The target was a bacterial transglutaminase-like domain-containing protein.

Target sequence: MRRLNIAHVTEYWYPTPVTLLPHRLRIRPLESHSLRIESSTLEISPANSVRWYQDVLGNSVAQVNFNEMSSSLRVLSEVIISVYEDPPLEFLLENFASNCPFDYAIDEQPDLAPFQQSVYPSDRAMLHGWLGRLGLLRRPIETFTLLLQLNCEIANNFSYQIREEEGVQSPAQTLSLNSGSCRDFAALFIEACRYMGLASRFVSGYLHMADNEAGNATTHAWAEVYLPGPGWKGFDPTSGLITGNQHIPVAVARHPEAVPPVSGSFVGPAGQRPALTVSVRVSQLGALP

Starting minibinder: MKFKEIIEARLLELPNGRYYILVTIRAEDGSIYRVLILTLYDSKPSDEEVYEIAKEYIEKYFS

Backbone model:
């Protein structure tokens, strides 16, 4: 078990005061058998009220309503979590799913169907061509081979770029540009999995760089695939690796654009563009006495 | 769950020249599973090494 402090600061500065419309925050980690929240604080300026709720997928969402116009918005989240390592055999795949194609269990199919449904149906022809060139459309194909090769191909063959612009590139845009951010790579991986019949979902969270000195971390995005036996398992196409202890999940979604850490709008002079900064630090704490 | 035997242990080569070990096992109840060993190898283990790694891993954690 490891104890981590996650400090996340998001700040917007507006050239002139604006009216801040309601904002939604997705910054509280998902709890599970492997992750427990010990404490959580949330500080927001300007003056506001906060209402917490769970969305349809069980994500914790803070809805923030503001009382006054402001030239800035600051969100400070500080969370202490306990992280427990999964057993080494967490990838114990049921035999009927050893090769694609396979069918999910009948009693799971209604719950998985939304995660098998395409978000980018107009990109289907380009996806087909790309996956075919990679040899990933052959059948039967071993399920782990398919997923690990797809994950690694995205990491190897596309240029990673930090992109501050809101939104997510479509799979066709990422394929055409040969580049993207973590959320663009996740969207491509997910849509490819869905095209091939696998249930997959978008994950927003934090990535911890295990450097004690700086505590550097980022907001991050990756994919999960539902595997019979192990359940939802994470693949990070930015690194080409299976997710591990450095990934802290916060929210899951069917649509890649549904779970930004901070979302909301404002009313102000036309053409106003706020300056945005995001800072995340993850530091390891000592065990509790 | 208890395992009965290792049916197969083999390398899964990634496009970047790294490797995972994929193991097929039979449990005592006859069920068959695919197990991915999460260690990522930067160089190709020999066939003997692959089997020994798989055997040690499964015996350590499947009892």
């Amino acid at each position: 078990m490891r104890r981590l402090n996650i400090a996340h600061v998001t700040e917007y500065w507006y050239p002139t005061p604006v009216t801040l419309l309601p904002h939604r925050l997705r910054i509280r980690p998902l709890e599970s058998h492997s992750l427990r929240i010990e404490s959580s604080t949330l500080e927001i300026s300007p003056a506001n009220s906060v209402r917490w709720y769970q969305d349809v997928l069980g994500n914790s969402v803070a809805q923030v309503n503001f009382n006054e116009m402001s030239s800035s918005l600051r969100v400070l989240s500080e969370v202490i979590i306990s992280v427990y390592e999964d057993p080494p055999l967490e990838f114990l795949l049921e035999n009927f799913a050893s090769n694609c194609p396979f069918d999910y269990a009948i009693d799971e199919q209604p719950d998985l169907a939304p995660f098998q449904q395409s978000v980018y149906p107009s990109d289907r022809a380009m996806l087909h061509g790309w996956l075919g060139r990679l040899g990933l459309l052959r059948r039967p194909i071993e399920t782990f081979t398919l997923l690990l090769q797809l994950n690694c191909e995205i990491a190897n063959n596309f240029s990673y770029q930090i992109r501050e612009e809101e939104g997510v590139q479509s799979p066709a845009q990422t394929l055409s540009l040969n580049s993207g951010s973590c959320r663009d790579f996740a969207a491509l991986f997910i849509e490819a999995c869905r095209y091939m019949g696998l249930a997959s979902r978008f994950v927003s969270g934090y990535l911890h760089m295990a450097d004690n000195e700086a505590g550097n971390a980022t907001t991050h995005a990756w994919a999960e695939v539902y595997l019979p036996g192990p359940g939802w398992k994470g693949f990070d196409p930015t690194s080409g690796l299976i997710t591990g202890n450095q990934h802290i999940p916060v929210a899951v979604a069917r649509h890649p654009e549904a779970v930004p850490p901070v979302s909301g709008s404002f009313v102000g002079p036309a053409g106003q563009r706020p300056a945005l900064t995001v800072s995340v630090r993850v530091s390891q704490l000592g065990a509790l006495p | 769950m208890k395992f009965k035997e290792i049916i197969e242990a083999r390398l899964l080569e990634l496009p970047n020249g790294r490797y995972y070990i994929l193991v097929t096992i039979r449990a005592e109840d006859g069920s068959i599973y695919r197990v991915l060993i999460l260690t990522l190898y930067d160089s190709k283990p020999s066939d003997e090494e692959v089997y020994e790694i798989a055997k040690e891993y499964i015996e350590k954690y499947f009892s």

Every structure and outcome here was computed, and none was measured in an experiment.

The first round made the replacement F62Y in the binder's helix, and predicted affinity increased. F62 had rested against the target's L89 and L92. Tyrosine kept the L92 contact, lay against the target's E90 instead of L89, and hydrogen-bonded to that glutamate. The hydroxyl probably helped by giving an aromatic side chain a polar partner, although contacts elsewhere shifted too. This became the best design so far.

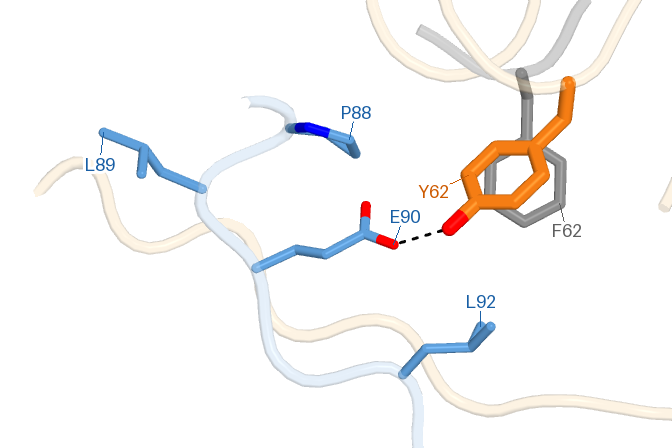
F62Y beside target residues L89, E90 and L92, with the old side chain in gray, the new one in orange and the target's residues in blue. Each close-up shows one of several predicted models, with close polar atoms joined by dashes; the text follows the consensus of the predictions, so the two can differ.

Round two added L22I, S31R, I32K and Y33F, which together were predicted to stabilize the complex. I22 reached the target's E142 as well as F144, and F33 touched the target's E94 as well as L92. K32 lay against the target's N95, as isoleucine had, while position 31 had no lasting contact before or after. The binder's strands may have fitted more closely, but no single replacement could take the credit. All four were carried forward.

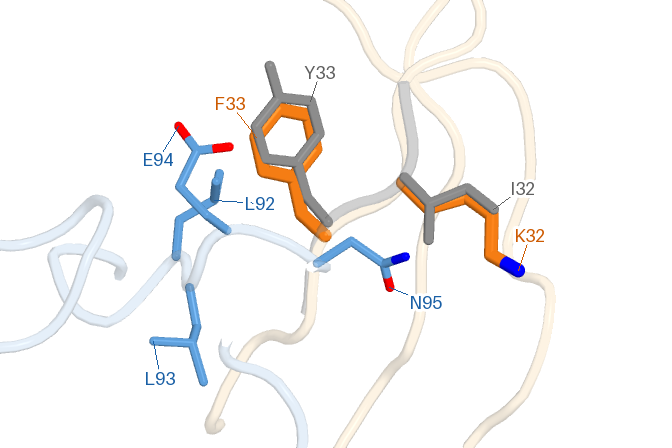
Y33F and I32K with the target's L92, L93, E94 and N95.

In round three, L12F, R34K and L36Y went in together, and predicted binding was greatly reduced. Previously, L12 had touched the target's T145 and L148, R34 had formed a salt bridge with its E142, and L36 had nestled among its F91, F144 and L148. The variant could not be placed reliably on the target, so its contacts were unknown. Two added rings may have crowded this surface. None of the replacements was kept.

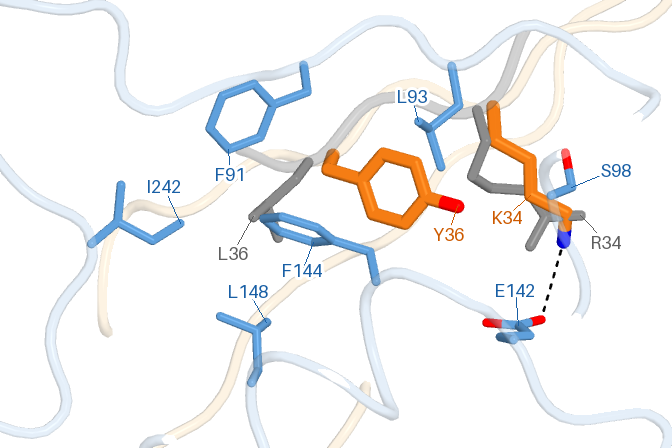
R34K and L36Y with target residues including F91, E142, F144 and L148.

Round four tried L14I, Y20F and Y57H, leaving predicted binding essentially unchanged. I14 kept leucine's contacts with the target's L148 and C152, and F20 stayed on L148 while also reaching the target's I242. Y57 had leaned on the target's P88 and L89 and hydrogen-bonded to the P88 backbone, whereas H57 bonded to nearby E90. Gains and losses may have balanced, and the round-two design remained the best so far.

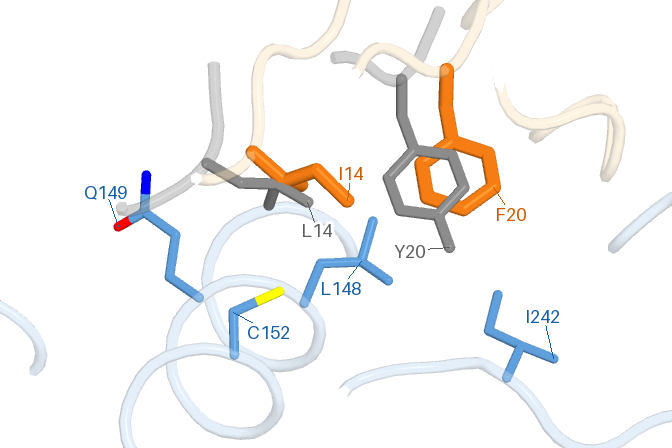
L14I and Y20F near the target's L148, Q149, C152 and I242.

With L12V, R34T and Y61R, the round-five design was expected to be a stronger binder. T34 gave up arginine's salt bridge to the target's E142, but kept the backbone hydrogen bond to L93 and the contact with F144, and formed a hydrogen bond to the target's S98. V12 retained the target's T145 but lost L148, while the binder's E13 backbone and L14 both picked up the target's Q149. R61 let go of the target's P88 and L89. Shorter, branched side chains at 12 and 34 may have helped the strands settle, though their effects were not separated. This became the best design so far.

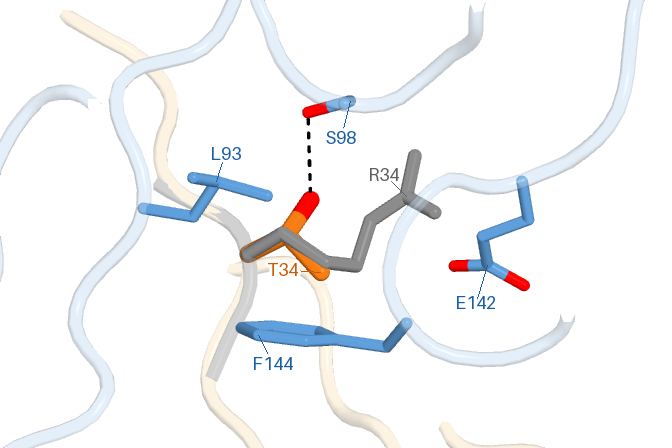
R34T among target residues L93, S98, E142 and F144.

Round six made the single replacement R18E, and predicted affinity decreased sharply. R18 had only grazed the target's L241, and glutamate found no lasting partner. Nearby, the binder's V12, E13 and P15 lost their respective contacts with the target's T145, Q149 and E153. Reversing the charge may have disturbed this part of the binder, since position 18's own contacts did not explain so large an effect. Arginine stayed.

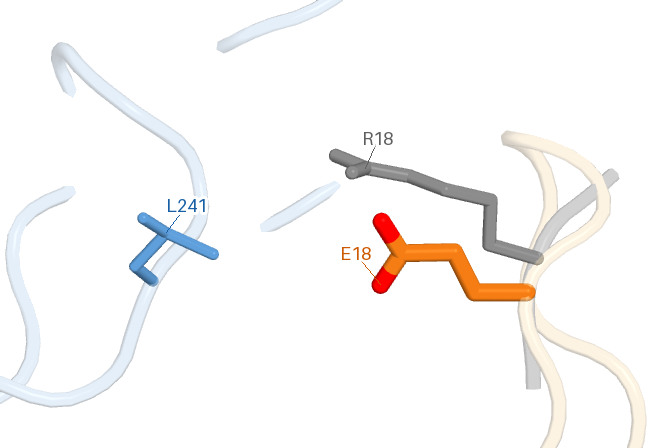
R18E next to the target's L241.

The seventh round combined V12A, K32R and R61H, a set predicted to destabilize the complex severely. A12 lost valine's contact with the target's T145 and only brushed L148, and the binder's links to the target's Q149 disappeared. R32 gained a backbone hydrogen bond with the target's N95, and H61 reached its P88. Alanine may have been too small for its site, but the other replacements could also have contributed. The set was dropped.

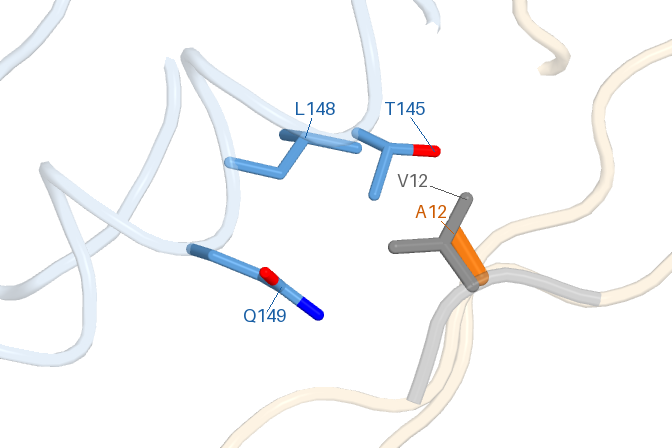
V12A with target residues T145, L148 and Q149.

Round eight introduced P15Y in a binder loop, and predicted binding was much reduced. Proline had sat against the target's C152 and E153, whereas tyrosine touched C152 and N156. The adjoining binder strand also lost its contacts with the target's T145 and Q149. Proline's compact, rigid ring probably held the loop in a shape that suited this helix, and it was retained.

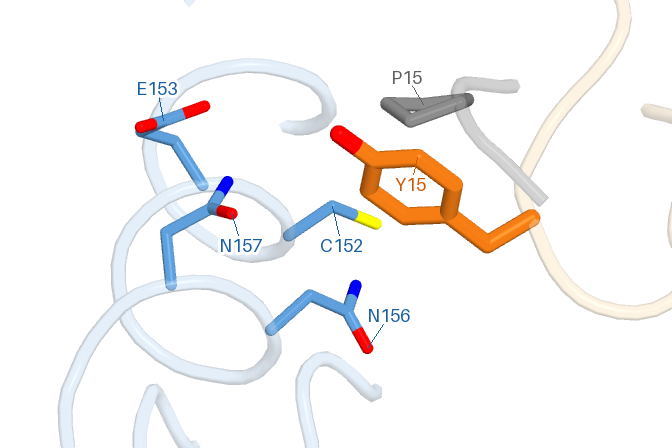
P15Y near the target's C152, E153 and N156, with the old binder laid onto the new pose.

V12T, K32R, L36M and R61A followed in round nine, giving what was expected to be a far weaker binder. T12 still touched the target's T145, R32 again bonded to the backbone of its N95, and A61 reached its P88 and L89. M36 kept leucine's hydrophobic neighbors and added the target's I242, but lost the backbone hydrogen bond to the target's F91. Weaker strand pairing was one plausible cause, though four simultaneous replacements left the question open. The round-five design stayed in place.

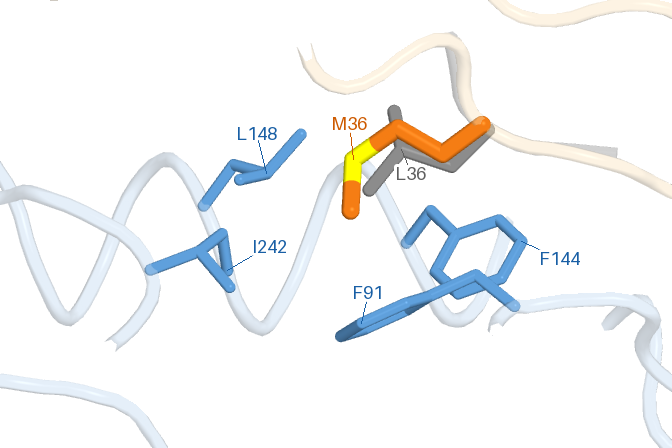
L36M among the target's F91, F144, L148 and I242.

Round ten brought N16D, R31K and P45L, and predicted affinity decreased steeply. D16 exchanged asparagine's contact with the target's C152 for a hydrogen bond to N156, and the binder's I22 slipped off the target's E142. Positions 31 and 45 had no persistent target contact in either design. These modest shifts did not explain the drop; the added charge or the loss of a loop proline might have mattered. All three replacements were discarded.

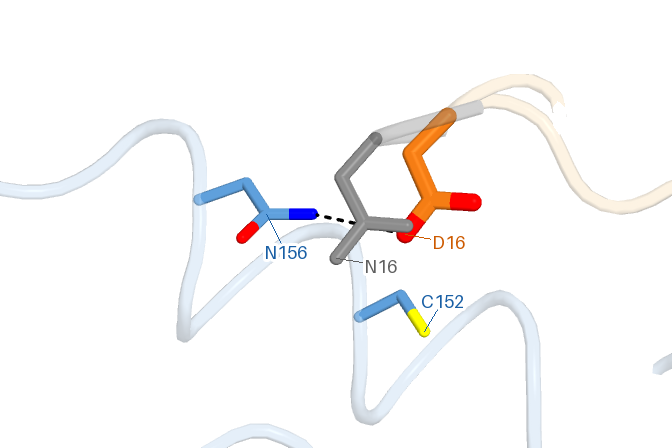
N16D beside target residues C152 and N156.

In round eleven, Y20W, I25V and L38F were predicted to destabilize the complex considerably. W20 kept the target's L148 and added I242, but F38 lost leucine's contact with the target's F91, keeping only L89. V25 lost a glancing contact with the target's L92, and the binder's first strand came away from the target's T145 and Q149. The larger rings may have shifted the binder, though neither was tested alone. The best design so far did not change.

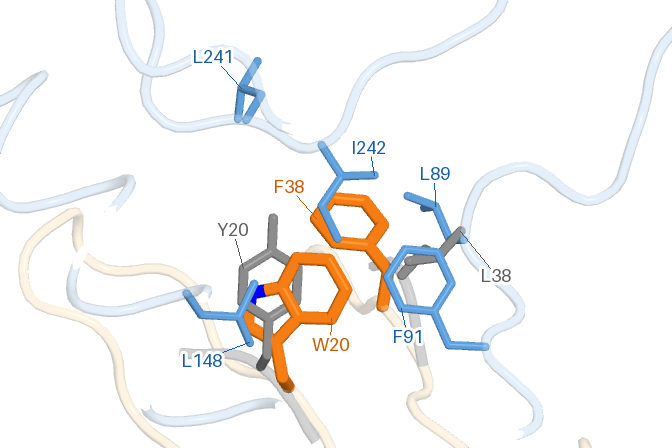
Y20W and L38F with the target's L89, F91, L148, L241 and I242.

Round twelve tested Y62I, and predicted binding was about the same. Isoleucine gave up tyrosine's hydrogen bond to the target's E90 and its contacts with E90 and L92. It settled on the target's L89 instead, joined by the binder's Y57 and R61. That packing apparently compensated, suggesting that the hydrogen bond was not essential. Tyrosine was kept.

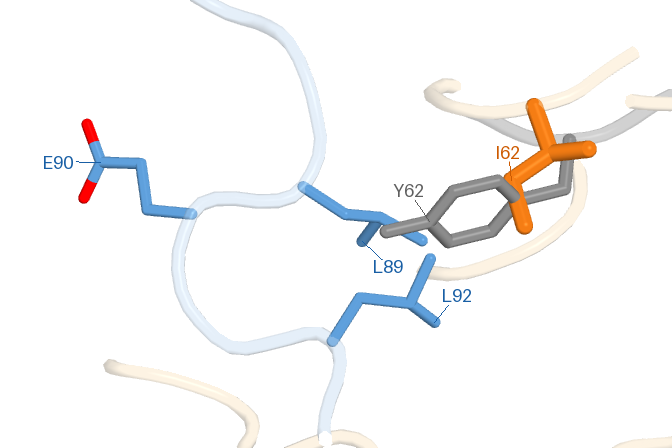
Y62I near target residues L89, E90 and L92.

The replacement in round thirteen was T39Q, and predicted affinity decreased. Neither side chain made a sustained contact with the target from this loop, although the binder's L14 lost touch with the target's Q149. The contacts offered little explanation, and an effect on the loop's shape was only a possibility. Threonine remained.

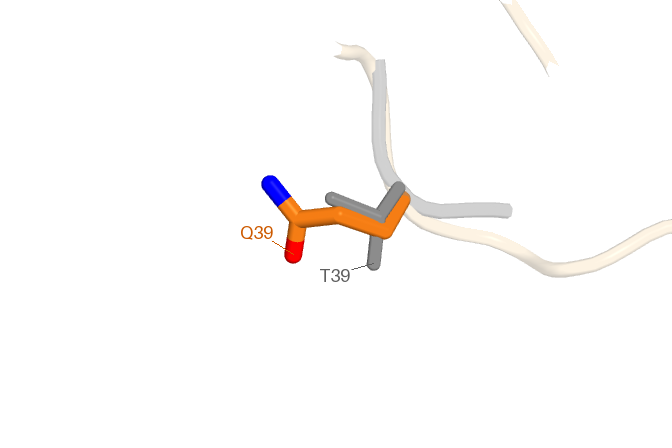
T39Q in the binder, with no target residue close enough to be drawn.

Round fourteen made K32L, with no appreciable change in predicted binding. Leucine lay against the target's N95 just as lysine had, and the other contacts held. Lysine's positive charge therefore seemed to matter little here, and the replacement was not adopted.

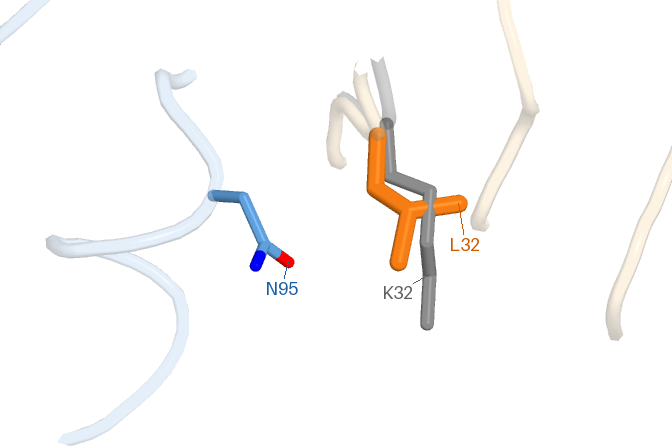
K32L next to the target's N95.

In round fifteen, V12N produced a design expected to be a weaker binder. Asparagine only skimmed the target's T145, where valine had fitted closely, and the binder's L14 and P15 lost the target's Q149 and E153, respectively. Because this replacement came alone, it suggested that valine's compact, nonpolar shape and preference for strands helped seat this segment against the target helix. Valine stayed.

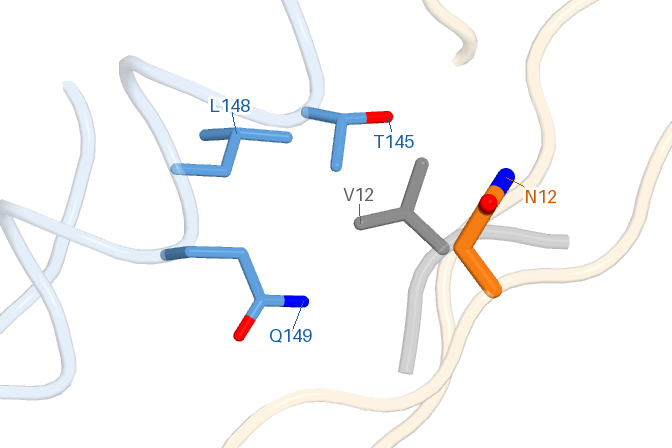
V12N with the target's T145, L148 and Q149.

The best design overall came from round five and carried L12V, L22I, S31R, I32K, Y33F, R34T, Y61R and F62Y. It was expected to be a far stronger binder than the starting design, and its interface was modelled with confidence.

Final sequence: MKFKEIIEARLVELPNGRYYIIVTIRAEDGRKFTVLILTLYDSKPSDEEVYEIAKEYIEKRYS

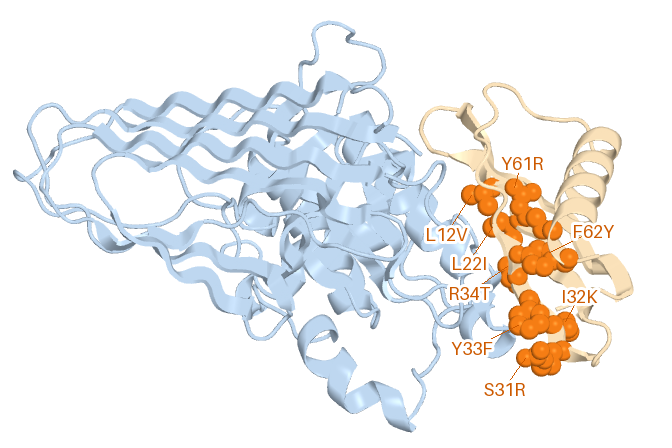
The whole final complex, with the target in pale blue, the binder in pale orange and the side chains that differ from the start as orange spheres.

For this target, the predictions favored a binder strand paired with the target backbone, through binder T34 to target L93 and binder L36 to target F91. The small polar T34 also bonded to the target's S98, while the binder's L14, Y20, I22, L36 and L38 covered the hydrophobic surface formed by the target's F91, F144 and L148. Along the target helix from T145 to E153, the favored binder residues were a compact valine at 12 and a rigid proline at 15. At the edges, the binder's R10 kept a salt bridge to the target's E142, position 62 accepted tyrosine or isoleucine, and position 32 accepted lysine or leucine.

The clearest things to avoid in the binder were glutamate at 18 and tyrosine at 15, followed by asparagine at 12 and glutamine at 39. Combinations that put larger side chains at 12, 20, 36 or 38 also fared poorly in the predictions, although the blame could not be divided. Across these designs, the predictions favored preserving the strand pairing and the fit along the helix over simply adding contacts.